# An antibody Fv against a bacteriophage protein

The target was a bacteriophage protein: MEVRIKSVNGSSPLPANLQMDVVYKAVRIDANRMKVTCDDGQVITTSISKSGYLGDWGEWEILSEDSQQ

The starting Fv, numbered sequentially along each chain, was: VH: EVQLLESGGGLVQPGGSLRLSCAASGFTLSNGLMSWVRQAPGKGLEWVSSITLVLGDTYYADSVKGRFTISRDNSKNTLYLQMNSLRAEDTAVYYCARNTSSDSGSGSYGDVWGQGTTVTVSS VL: QAVLTQPASLSASPGASASLTCTLRSGFNVGSNIIYWYQQKPGSPPQYLLRYYSDSNKQQGSGVPSRFSGSKDASANAGILLISGLQSEDEADYYCMIRRSYRAVFGGGTKLTVL

A model of the two together, with the target as the first chain:
Amino acid sequence: MEVRIKSVNGSSPLPANLQMDVVYKAVRIDANRMKVTCDDGQVITTSISKSGYLGDWGEWEILSEDSQQ
Amino acid sequence: EVQLLESGGGLVQPGGSLRLSCAASGFTLSNGLMSWVRQAPGKGLEWVSSITLVLGDTYYADSVKGRFTISRDNSKNTLYLQMNSLRAEDTAVYYCARNTSSDSGSGSYGDVWGQGTTVTVSS
Amino acid sequence: QAVLTQPASLSASPGASASLTCTLRSGFNVGSNIIYWYQQKPGSPPQYLLRYYSDSNKQQGSGVPSRFSGSKDASANAGILLISGLQSEDEADYYCMIRRSYRAVFGGGTKLTVL
């Protein structure tokens, strides 16, 4: 699954290992959660909507989802 | 002390193969991202390959895709670069570099580099 | 067309400042990229200096003097490495780098001469 930051909402800065307009690898956990491999290879667990990693409640967009894993 | 040590370089003919090793000490290859970066004589730095250490995804520069394979052996705490179908333009010093952040997000890309190992591809 | 362009060489006097530029190709925006900087002396591996995204999101490498700093010139679409109070040991090659989708791209490097 490939994802990108859709929006950064709130006043908190982005983590140093996440960038706007960059495509990341992700693995879906459930309907609203995923694991994302960040720029430095660190894996975070995040909500797809209202993510605390994207400001305070930003959103991820799913660019593609592979049904085979 | 965090250290990286490359080995396995040497003189090889075009079309030949070499396997480079990068032994890590002072940290484990259990999370983060590791890279190979090369530098041809008198030239600049060129990224070659990366591996994500948790999920094992691999990435290659277009110039080496299909010929080079990055891997690691966690039991030996060692990163590898298998280089096949070598060409004269692959002649370079090859560095491994650590690209790991701490849990606080304070790490960086290429904060530790090895000393390099030299690959010479010549007929 | 190179993604990152650096001037091949730059000269500056001891005690002065040097401003090293790293210009991103059209299609990339310096404002949305972290710019990484490395120093390399002859016969040695590169050494990490710093990264700069914004004044509130930057990092100095371990042991790197505060006279090294990063910034951006948005109108030129460029990252900048500023070296103030130049010393003879600052004579080296300097590379910028950006990373995207687990890949890295280096600039061609600038040879800084301190005369």
């Amino acid at each position: 699954m490939e994802v990108r930051i859709k929006s950064v909402n709130g006043s908190s800065p982005l983590p140093a290992n996440l960038q706007m307009d960059v495509v990341y690898k992700a693995v879906r956990i459930d309907a609203n959660r995923m694991k994302v491999t960040c720029d430095d290879g660190q894996v975070i667990t995040t909500s797809i909507s209202k993510s605390g990693y994207l400001g305070d409640w930003g959103e991820w967009e799913i660019l593609s989802e592979d049904s085979q894993q | 002390e965090v250290q990286l040590l490359e080995s396995g370089g040497g003189l090889v003919q075009p079309g030949g193969s070499l396997r480079l090793s990068c032994a890590a000490s002072g940290f484990t290859l259990s999370n983060g991202l590791m890279s190979w970066v090369r530098q041809a004589p008198g030239k600049g730095l060129e990224w070659v390959s990366s591996i994500t250490l948790v999920l094992g995804d691999t990435y290659y520069a277009d110039s080496v895709k299909g010929r080079f394979t990055i891997s690691r052996d966690n039991s030996k705490n060692t990163l590898y670069l298998q280089m096949n179908s070598l060409r004269a333009e692959d002649t370079a010093v090859y560095y491994c570099a650590r690209n790991t952040s701490s849990d606080s997000g304070s790490g960086s890309y290429g904060d530790v580099w090895g000393q390099g190992t030299t690959v010479t591809v010549s007929s | 067309q190179a993604v990152l362009t650096q001037p091949a060489s730059l000269s500056a006097s001891p005690g002065a400042s040097a401003s090293l530029t790293c210009t991103l190709r059209s299609g990339f925006n310096v404002g949305s990229n972290i710019i990484y900087w490395y120093q390399q002396k002859p016969g040695s591996p590169p050494q990490y200096l710093l990264r700069y995204y914004s004044d509130s999101n930057k990092q100095q490498g371990s042991g790197v003097p505060s006279r090294f700093s990063g910034s951006k010139d948005a109108s030129a679409n460029a990252g900048i490495l500023l070296i103030s109070g130049l010393q003879s040991e600052d004579e080296a090659d300097y590379y910028c780098m950006i990373r995207r989708s687990y890949r890295a791209v280096f600039g061609g490097g600038t040879k800084l001469t301190v005369l």

All structures and effects on binding described here came from computation and would have to be checked by experiment.

## CDR-L1 and CDR-H3

The first mutant, VL S32Y, was predicted to bind more tightly than the starting Fv. This CDR-L1 serine had only grazed target Q19 and M20, whereas tyrosine packed against target M20 and D21. Its ring probably covered loop surface that the short serine could hardly reach. VL N57 also gained a hydrogen bond to the backbone of target L14, and the mutant became the working design.

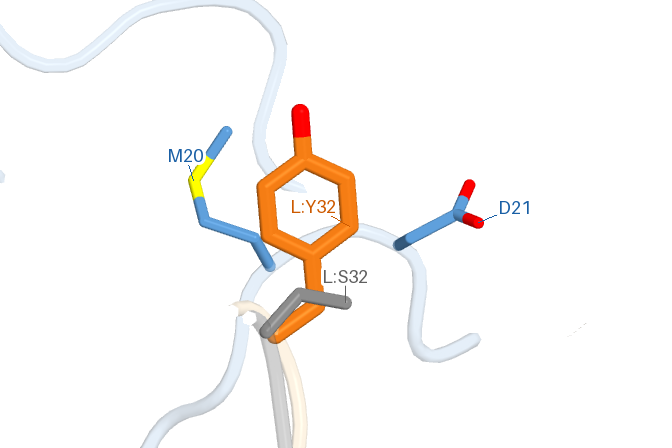
VL S32Y is shown with the old side chain in gray, the new one in orange, and target M20 and D21 in blue. Throughout, dashed lines are the polar contacts of just the one model drawn; a bond that most other predictions lack is treated as absent in the text.

Adding VH S101T, VH S104G and VL I34Q was computed to be favorable. In CDR-L1, glutamine kept the backbone hydrogen bond to target Q19 and traded isoleucine's packing there for a hydrogen bond to the backbone of target A16. In CDR-H3, threonine retained serine's packing on target N17 and backbone bond to target D40, but no longer rested on target A16. VH position 104 had no lasting contact in either form. VL N57 exchanged its bond to target L14 for packing on target A16.

An amide can pair with exposed backbone as isoleucine's side chain cannot, which may have helped, but no replacement was tested alone. All three were carried forward.

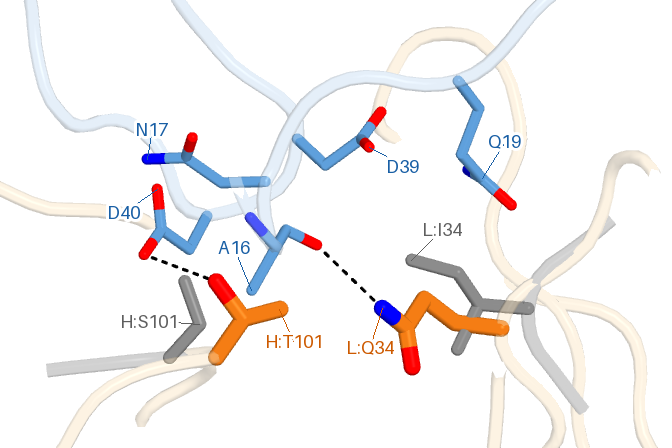
VH S101T and VL I34Q are shown with target A16, N17, Q19 and D40.

## The VH loops near target D40 and the neighboring VL surface

VH L33I, VL N33F and VL R51G together gave a far poorer predicted binder than the working design. VH L33 in CDR-H1 had packed on target D40 and shared a backbone-to-backbone hydrogen bond with it. VL N33 and the framework residue VL R51 had only brushed target Q19 and A16, respectively. The mutant could not be placed reliably on the target, so the cause stayed unresolved, and it was set aside.

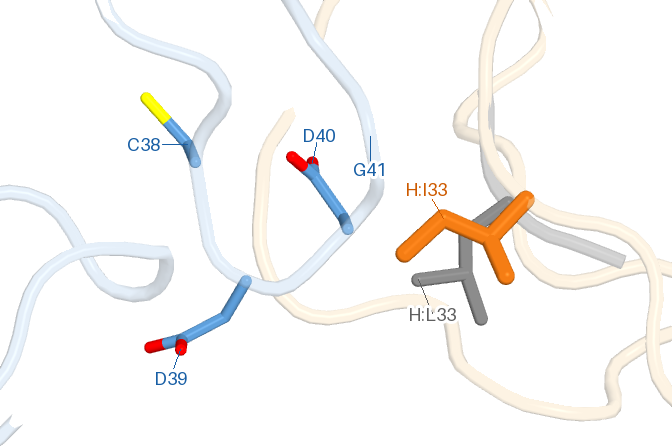
VH L33I is shown beside target C38, D39, D40 and G41.

The combination of VH N99L, VH T101F and VL R51N was predicted to bind more tightly. VH position 99 lost its faint contact with target D40, as did VL position 51 with target A16. VH F101 merely skimmed target D40, giving up threonine's backbone bond to it and its packing on target N17.

Elsewhere, VL N57 went from packing on target A16 back to bonding with the backbone of target L14, and VL R99 gained packing on target D40. VH L33 stopped packing on target D40, and VL R100 on target V22. These contacts did not readily explain the gain, though the new side chains may have helped to shape the binder's own loops. All three entered the working design.

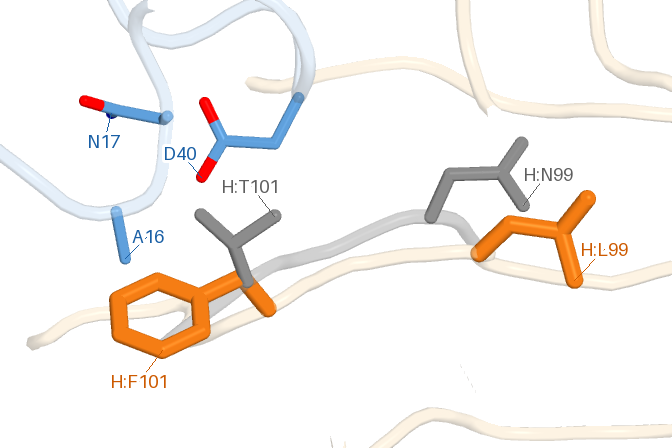
VH T101F and VH N99L are shown with target A16, N17 and D40.

A mutant carrying VH L33N, VH S102E and VL N57F was computed to be strongly unfavorable. Each original residue had made a hydrogen bond involving backbone: VH L33 with target D40, VH S102 with target Q42, and VL N57 with target L14. No dependable complex emerged. Phenylalanine lacks asparagine's bonding groups, and glutamate may have been ill suited to the acidic region around target D40, but the effects could not be separated.

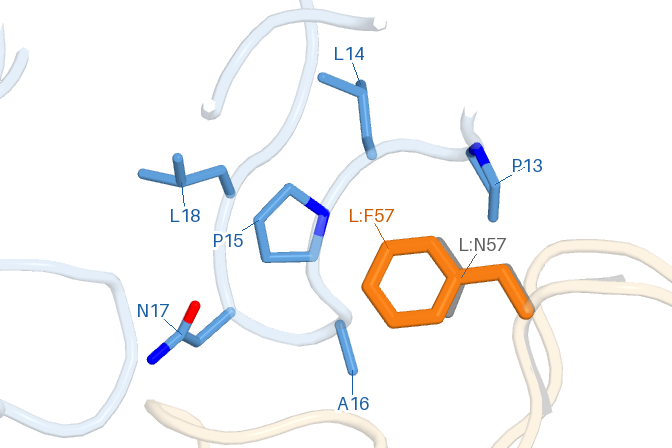
VL N57F is overlaid on the earlier design's pose, beside target P13 through L18.

With VH L33N, VL Q34A and VL Y102W, the Fv was predicted to bind much more weakly, and its position on the target was uncertain. Alanine removed the glutamine side chain that had reached target A16 and lain against target Q19. VL Y102 in CDR-L3 had packed on target Y24, K25 and T37 while hydrogen bonding to the backbones of the latter two. With VH L33 also replaced next to target D40, three parts of the interface changed at once.

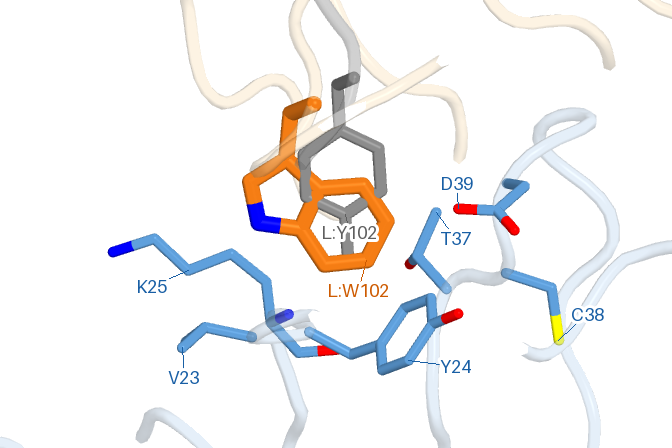
VL Y102W is shown among target V23, Y24, K25, T37, C38 and D39.

The single replacement VH G32Q made a far poorer predicted binder. This CDR-H1 glycine had lightly contacted target D40, G41 and Q42, and the glutamine mutant had no trustworthy binding geometry. Glycine fits tight spaces and allows unusual backbone angles, and either property might have mattered here.

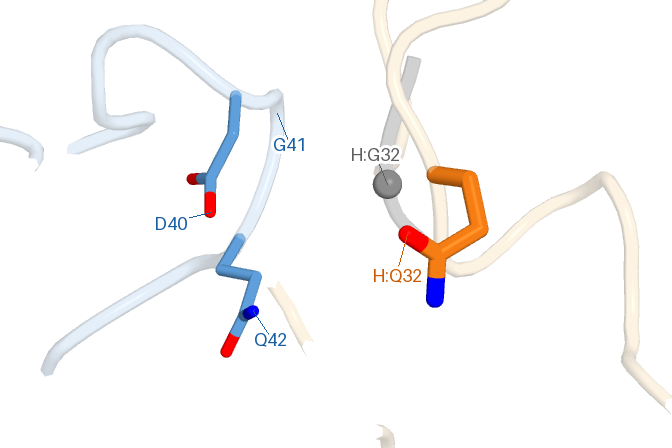
VH G32Q is overlaid on the earlier design's pose, near target D40, G41 and Q42.

Combining VH S102N, VL Y36I and VL N57F was computed to be highly unfavorable. VH position 102 lost its backbone bond to target Q42, and VL position 36 its slight contact with target A16. VL F57 packed on target A16 in place of the hydrogen bond to target L14, while VL R99 gained packing on target D39. The added packing apparently did not make up for the lost polar contacts.

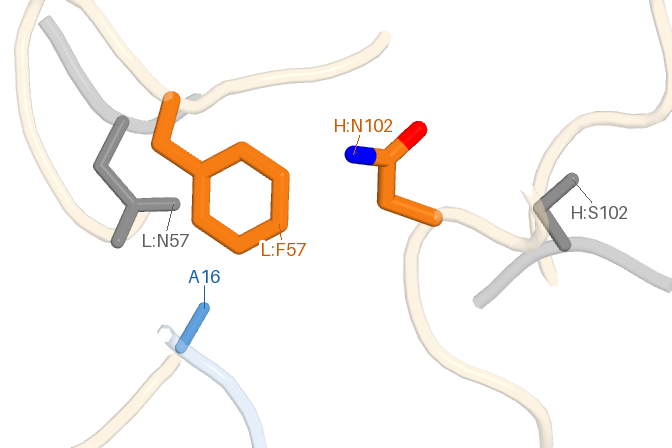
VL N57F and VH S102N are shown with target A16, with the old binder superimposed on the new pose.

## CDR-H2 and CDR-L3 at the target strands

The mutant with VH V54G, VL S101W and VL Y102L was predicted to bind far more weakly. VH V54 in CDR-H2 had rested against target V43, and VL S101 had hydrogen bonded to the backbone of target V23. The new complex was too uncertain to interpret. In chemical terms, glycine removed a hydrophobic side chain, tryptophan put bulk at a small polar site, and leucine lacked both the ring and the hydroxyl of VL Y102.

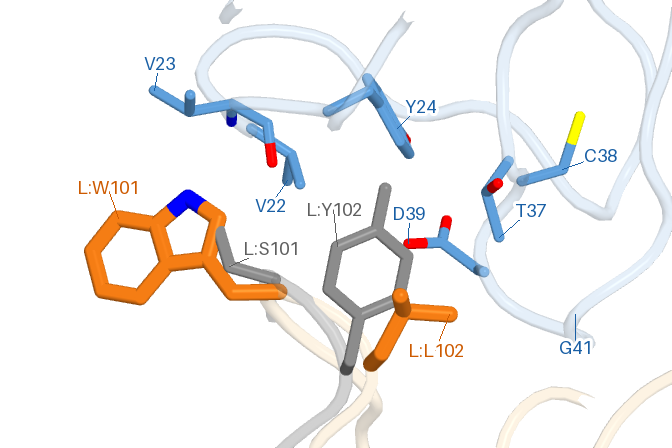
VL Y102L and VL S101W are shown with target residues including V22, V23, Y24 and T37.

VH T52N, VL S101V and VL Y102Q also produced a much poorer predicted binder, with no reliable placement. VH T52 and VL Y102 had both packed on target T37, so two partners of this strand residue changed together. Valine also removed the serine hydroxyl beside target V23. Any of these changes could have contributed.

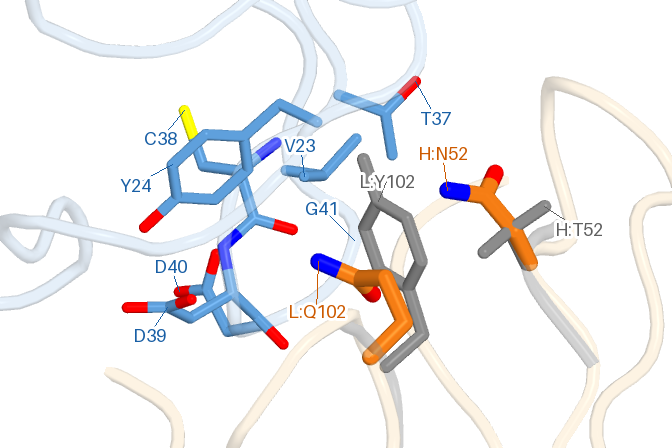
VL Y102Q and VH T52N are overlaid on the earlier design's pose, with target V23, Y24 and T37 through G41.

## The VL loops along target P13 to K25

Together, VL Y32N, VL Q34F and VL N57M were computed to be strongly unfavorable. VL N32 hydrogen bonded to target D21 but lost tyrosine's packing on target M20 and D21. VL F34 packed on target A16 and Q19 and kept its backbone bond to the latter, but the bond to the target A16 backbone disappeared. VL M57 only brushed target P13 through A16, without asparagine's hydrogen bond. The pattern suggested that ring packing and polar contacts each suited particular spots on this loop and were not interchangeable.

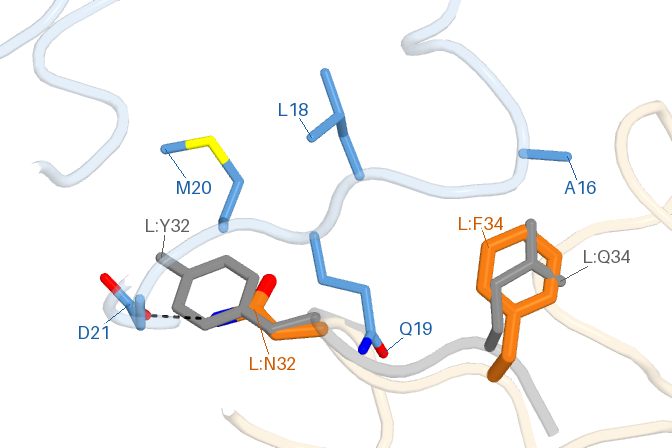
VL Q34F and VL Y32N are shown with target A16, L18, Q19, M20 and D21.

VL N57R alone was predicted to bind more weakly. In place of asparagine's bond to the target L14 backbone, this CDR-L2 arginine packed on target L14 and A16 and bonded to the backbones of target P15, A16 and L18. Meanwhile, VL Q34 lost its own bond to target A16. Arginine may have competed with its neighbor, and ordering a long, charged side chain may have cost more than the extra contacts returned.

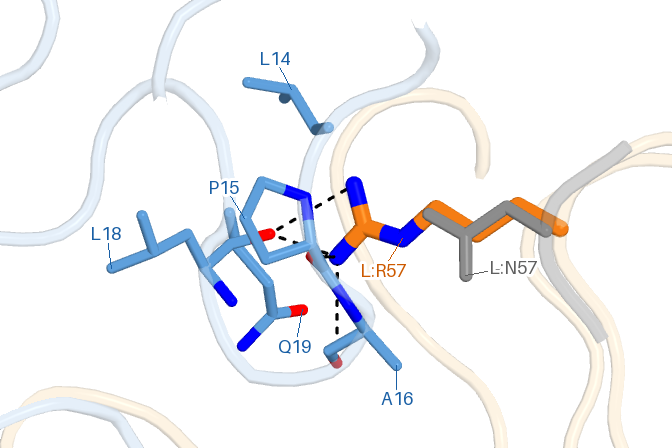
VL N57R is shown with target L14, P15, A16, L18 and Q19.

On its own, VL Y102W gave a far poorer predicted binder. Tryptophan still packed on target Y24, K25 and T37 and also reached target D39, but a bond to the backbone of target C38 replaced those to target K25 and T37. VH D57 gained a salt bridge with target K25. Against that, the bonds from VL Q34 to target A16 and from VL S101 to target V23 were lost, along with VL R99's packing on target D40. Tyrosine's size and hydroxyl seemed to fit this site in a way that the larger ring could not reproduce.

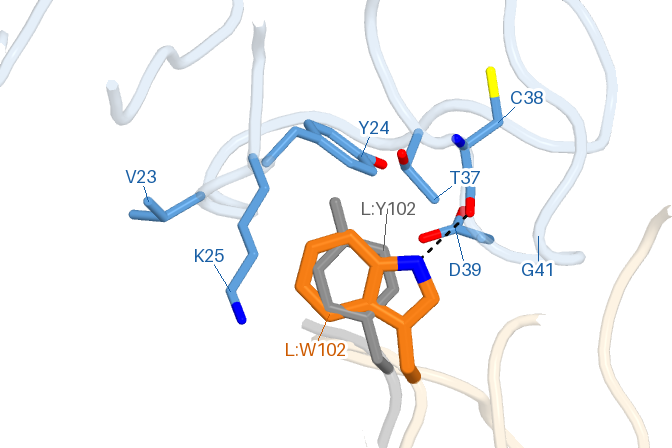
VL Y102W is shown with target residues including Y24, K25, T37, C38 and D39.

The replacement VL R99N in CDR-L3 was computed to be very unfavorable. Arginine had made a backbone hydrogen bond to target Q19 and packed on target D40, linking two target loops. Asparagine bonded only to the backbone of target D39, and VL Q34 again lost its bond to target A16. The shorter residue probably could not serve both loops.

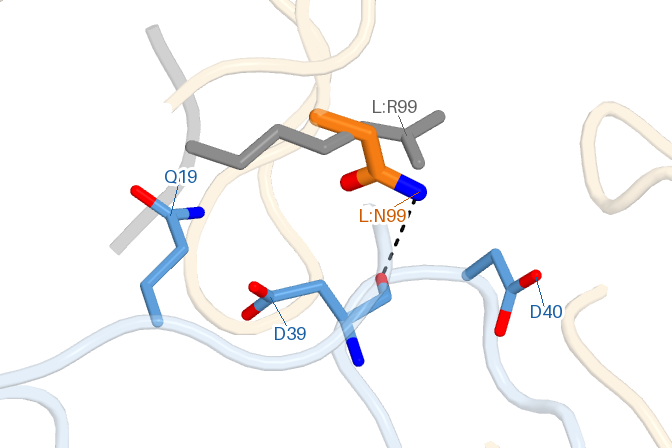
VL R99N is shown with target Q19, D39 and D40.

An Fv bearing VL Y32G, VL S56I and VL S101V was predicted to bind much more weakly. Glycine left only glancing contact with target Q19 and M20, and valine lost the hydrogen bond to target V23. VL I56 packed on target P13, which serine had hardly reached, but the bond from VL Q34 to target A16 was absent. The new hydrophobic contact appeared too small a return for these losses.

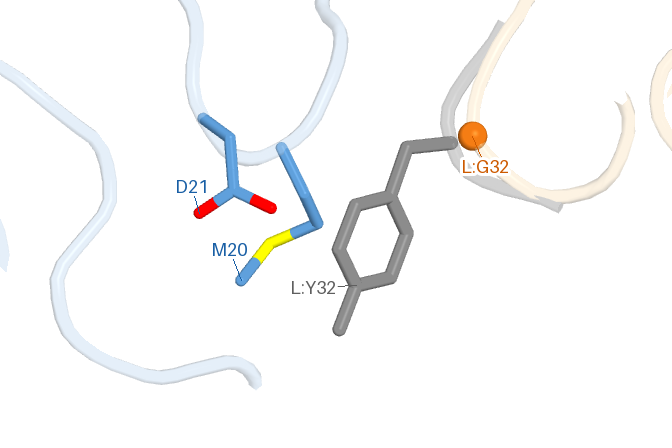
VL Y32G is shown beside target M20 and D21.

## CDR-H1, CDR-L1 and CDR-L3

VH L33Y yielded a much poorer predicted binder, for which no convincing complex was found. Leucine's bond to target D40 had run from backbone to backbone, so in principle tyrosine could have made it too. Leucine's shape may instead have held that backbone in position. The isoleucine and asparagine mutants were consistent with this reading, although they carried other replacements.

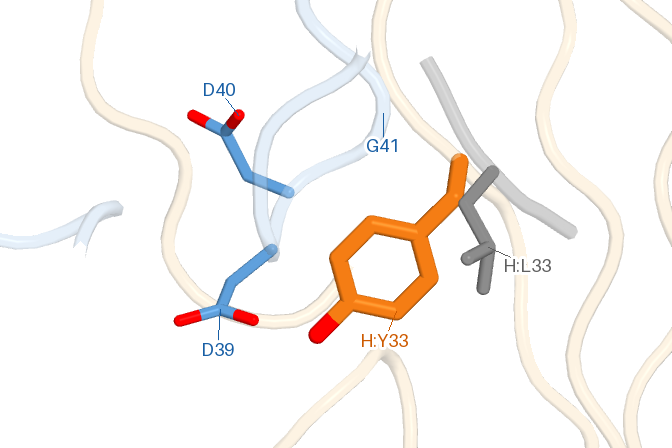
VH L33Y is shown with target D39, D40 and G41.

One position earlier, VH G32Y was computed to be strongly unfavorable. Glycine's light contact with target D40, G41 and Q42 again gave way to an uncertain placement. Since an amide and an aromatic ring fared alike, limited space or backbone geometry seemed a likelier cause than either side chain's particular chemistry.

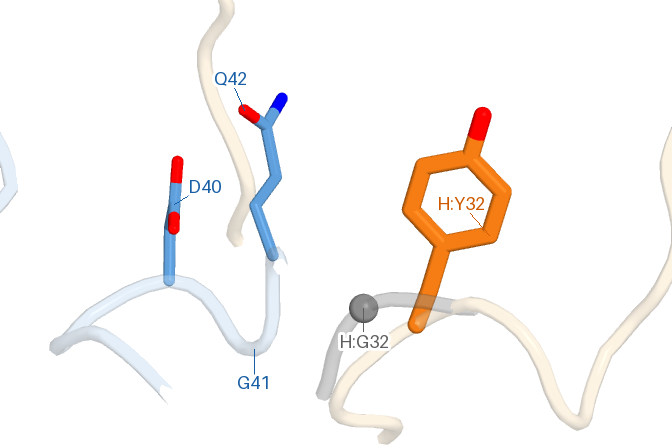
VH G32Y is shown with target D40, G41 and Q42.

The mutant combining VL N33T, VL R100I and VL Y102Q was predicted to bind far more weakly, and the Fv shifted on the target. VL position 33 moved from grazing target Q19 to grazing target L63 and S64. VL I100 lost arginine's bond to the backbone of target D21 and only skimmed target E2. VL Q102 packed on target V23 and bonded to its backbone, leaving tyrosine's site at target Y24, K25 and T37. VL Y32 also stopped packing on target D21, and VL Q34 lost its bond to target A16. The original CDR-L3 contacts probably helped set the orientation of the whole Fv.

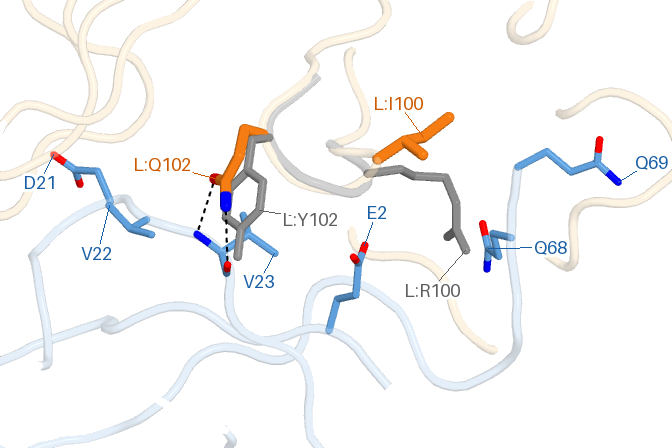
VL Y102Q and VL R100I are shown with target residues including E2, D21, V22 and V23, with the old binder superimposed on the new pose.

## The whole interface

The best design overall was the working design established by the fourth mutant. It carried VH N99L, S101F (by way of threonine) and S104G, together with VL S32Y, I34Q and R51N. It was predicted to bind far more tightly than the starting Fv, and its interface was modelled with confidence.

Its sequence was: VH: EVQLLESGGGLVQPGGSLRLSCAASGFTLSNGLMSWVRQAPGKGLEWVSSITLVLGDTYYADSVKGRFTISRDNSKNTLYLQMNSLRAEDTAVYYCARLTFSDGGSGSYGDVWGQGTTVTVSS VL: QAVLTQPASLSASPGASASLTCTLRSGFNVGYNQIYWYQQKPGSPPQYLLNYYSDSNKQQGSGVPSRFSGSKDASANAGILLISGLQSEDEADYYCMIRRSYRAVFGGGTKLTVL

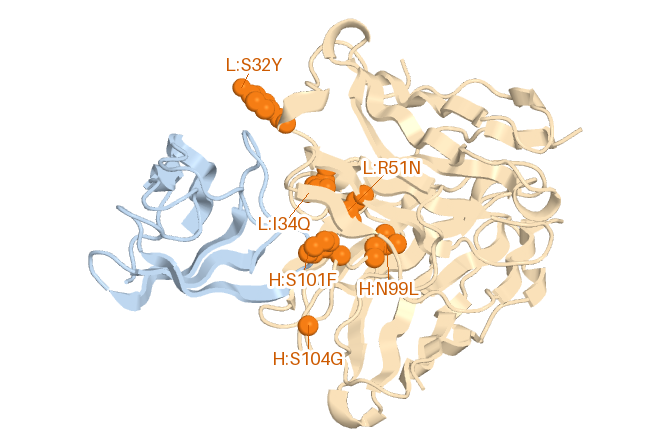
The final complex is shown with the target in pale blue, the binder in pale orange, and the side chains that differ from the start as orange spheres.

The predictions favored a binder that hydrogen bonded to the target's exposed backbone and placed aromatic rings at two sites: VL Y32 against target M20 and D21, and VL Y102 against target Y24, K25 and T37. Along the target loop, they favored polar side chains of suitable length, with VL N57 at target L14, VL Q34 at target A16 and Q19, VL R100 at target D21, and VL S101 at target V23. The long VL R99 linked target Q19 and D40. Support for VL Q34, R100 and S101 came only from combined replacements.

On VH, the predictions favored glycine at position 32 and leucine at position 33 beside target D40. The best design also kept the compact VH T52 and V54 against target T37 and V43, and VH S102 at target Q42, though none was tested alone.

The changes to avoid, by these predictions, were large side chains at VH position 32, tyrosine at VH position 33, tryptophan at VL position 102, arginine at VL position 57, and a short amide at VL position 99. Extra contacts were no guarantee of tighter predicted binding, especially when they displaced existing hydrogen bonds to the target's backbone.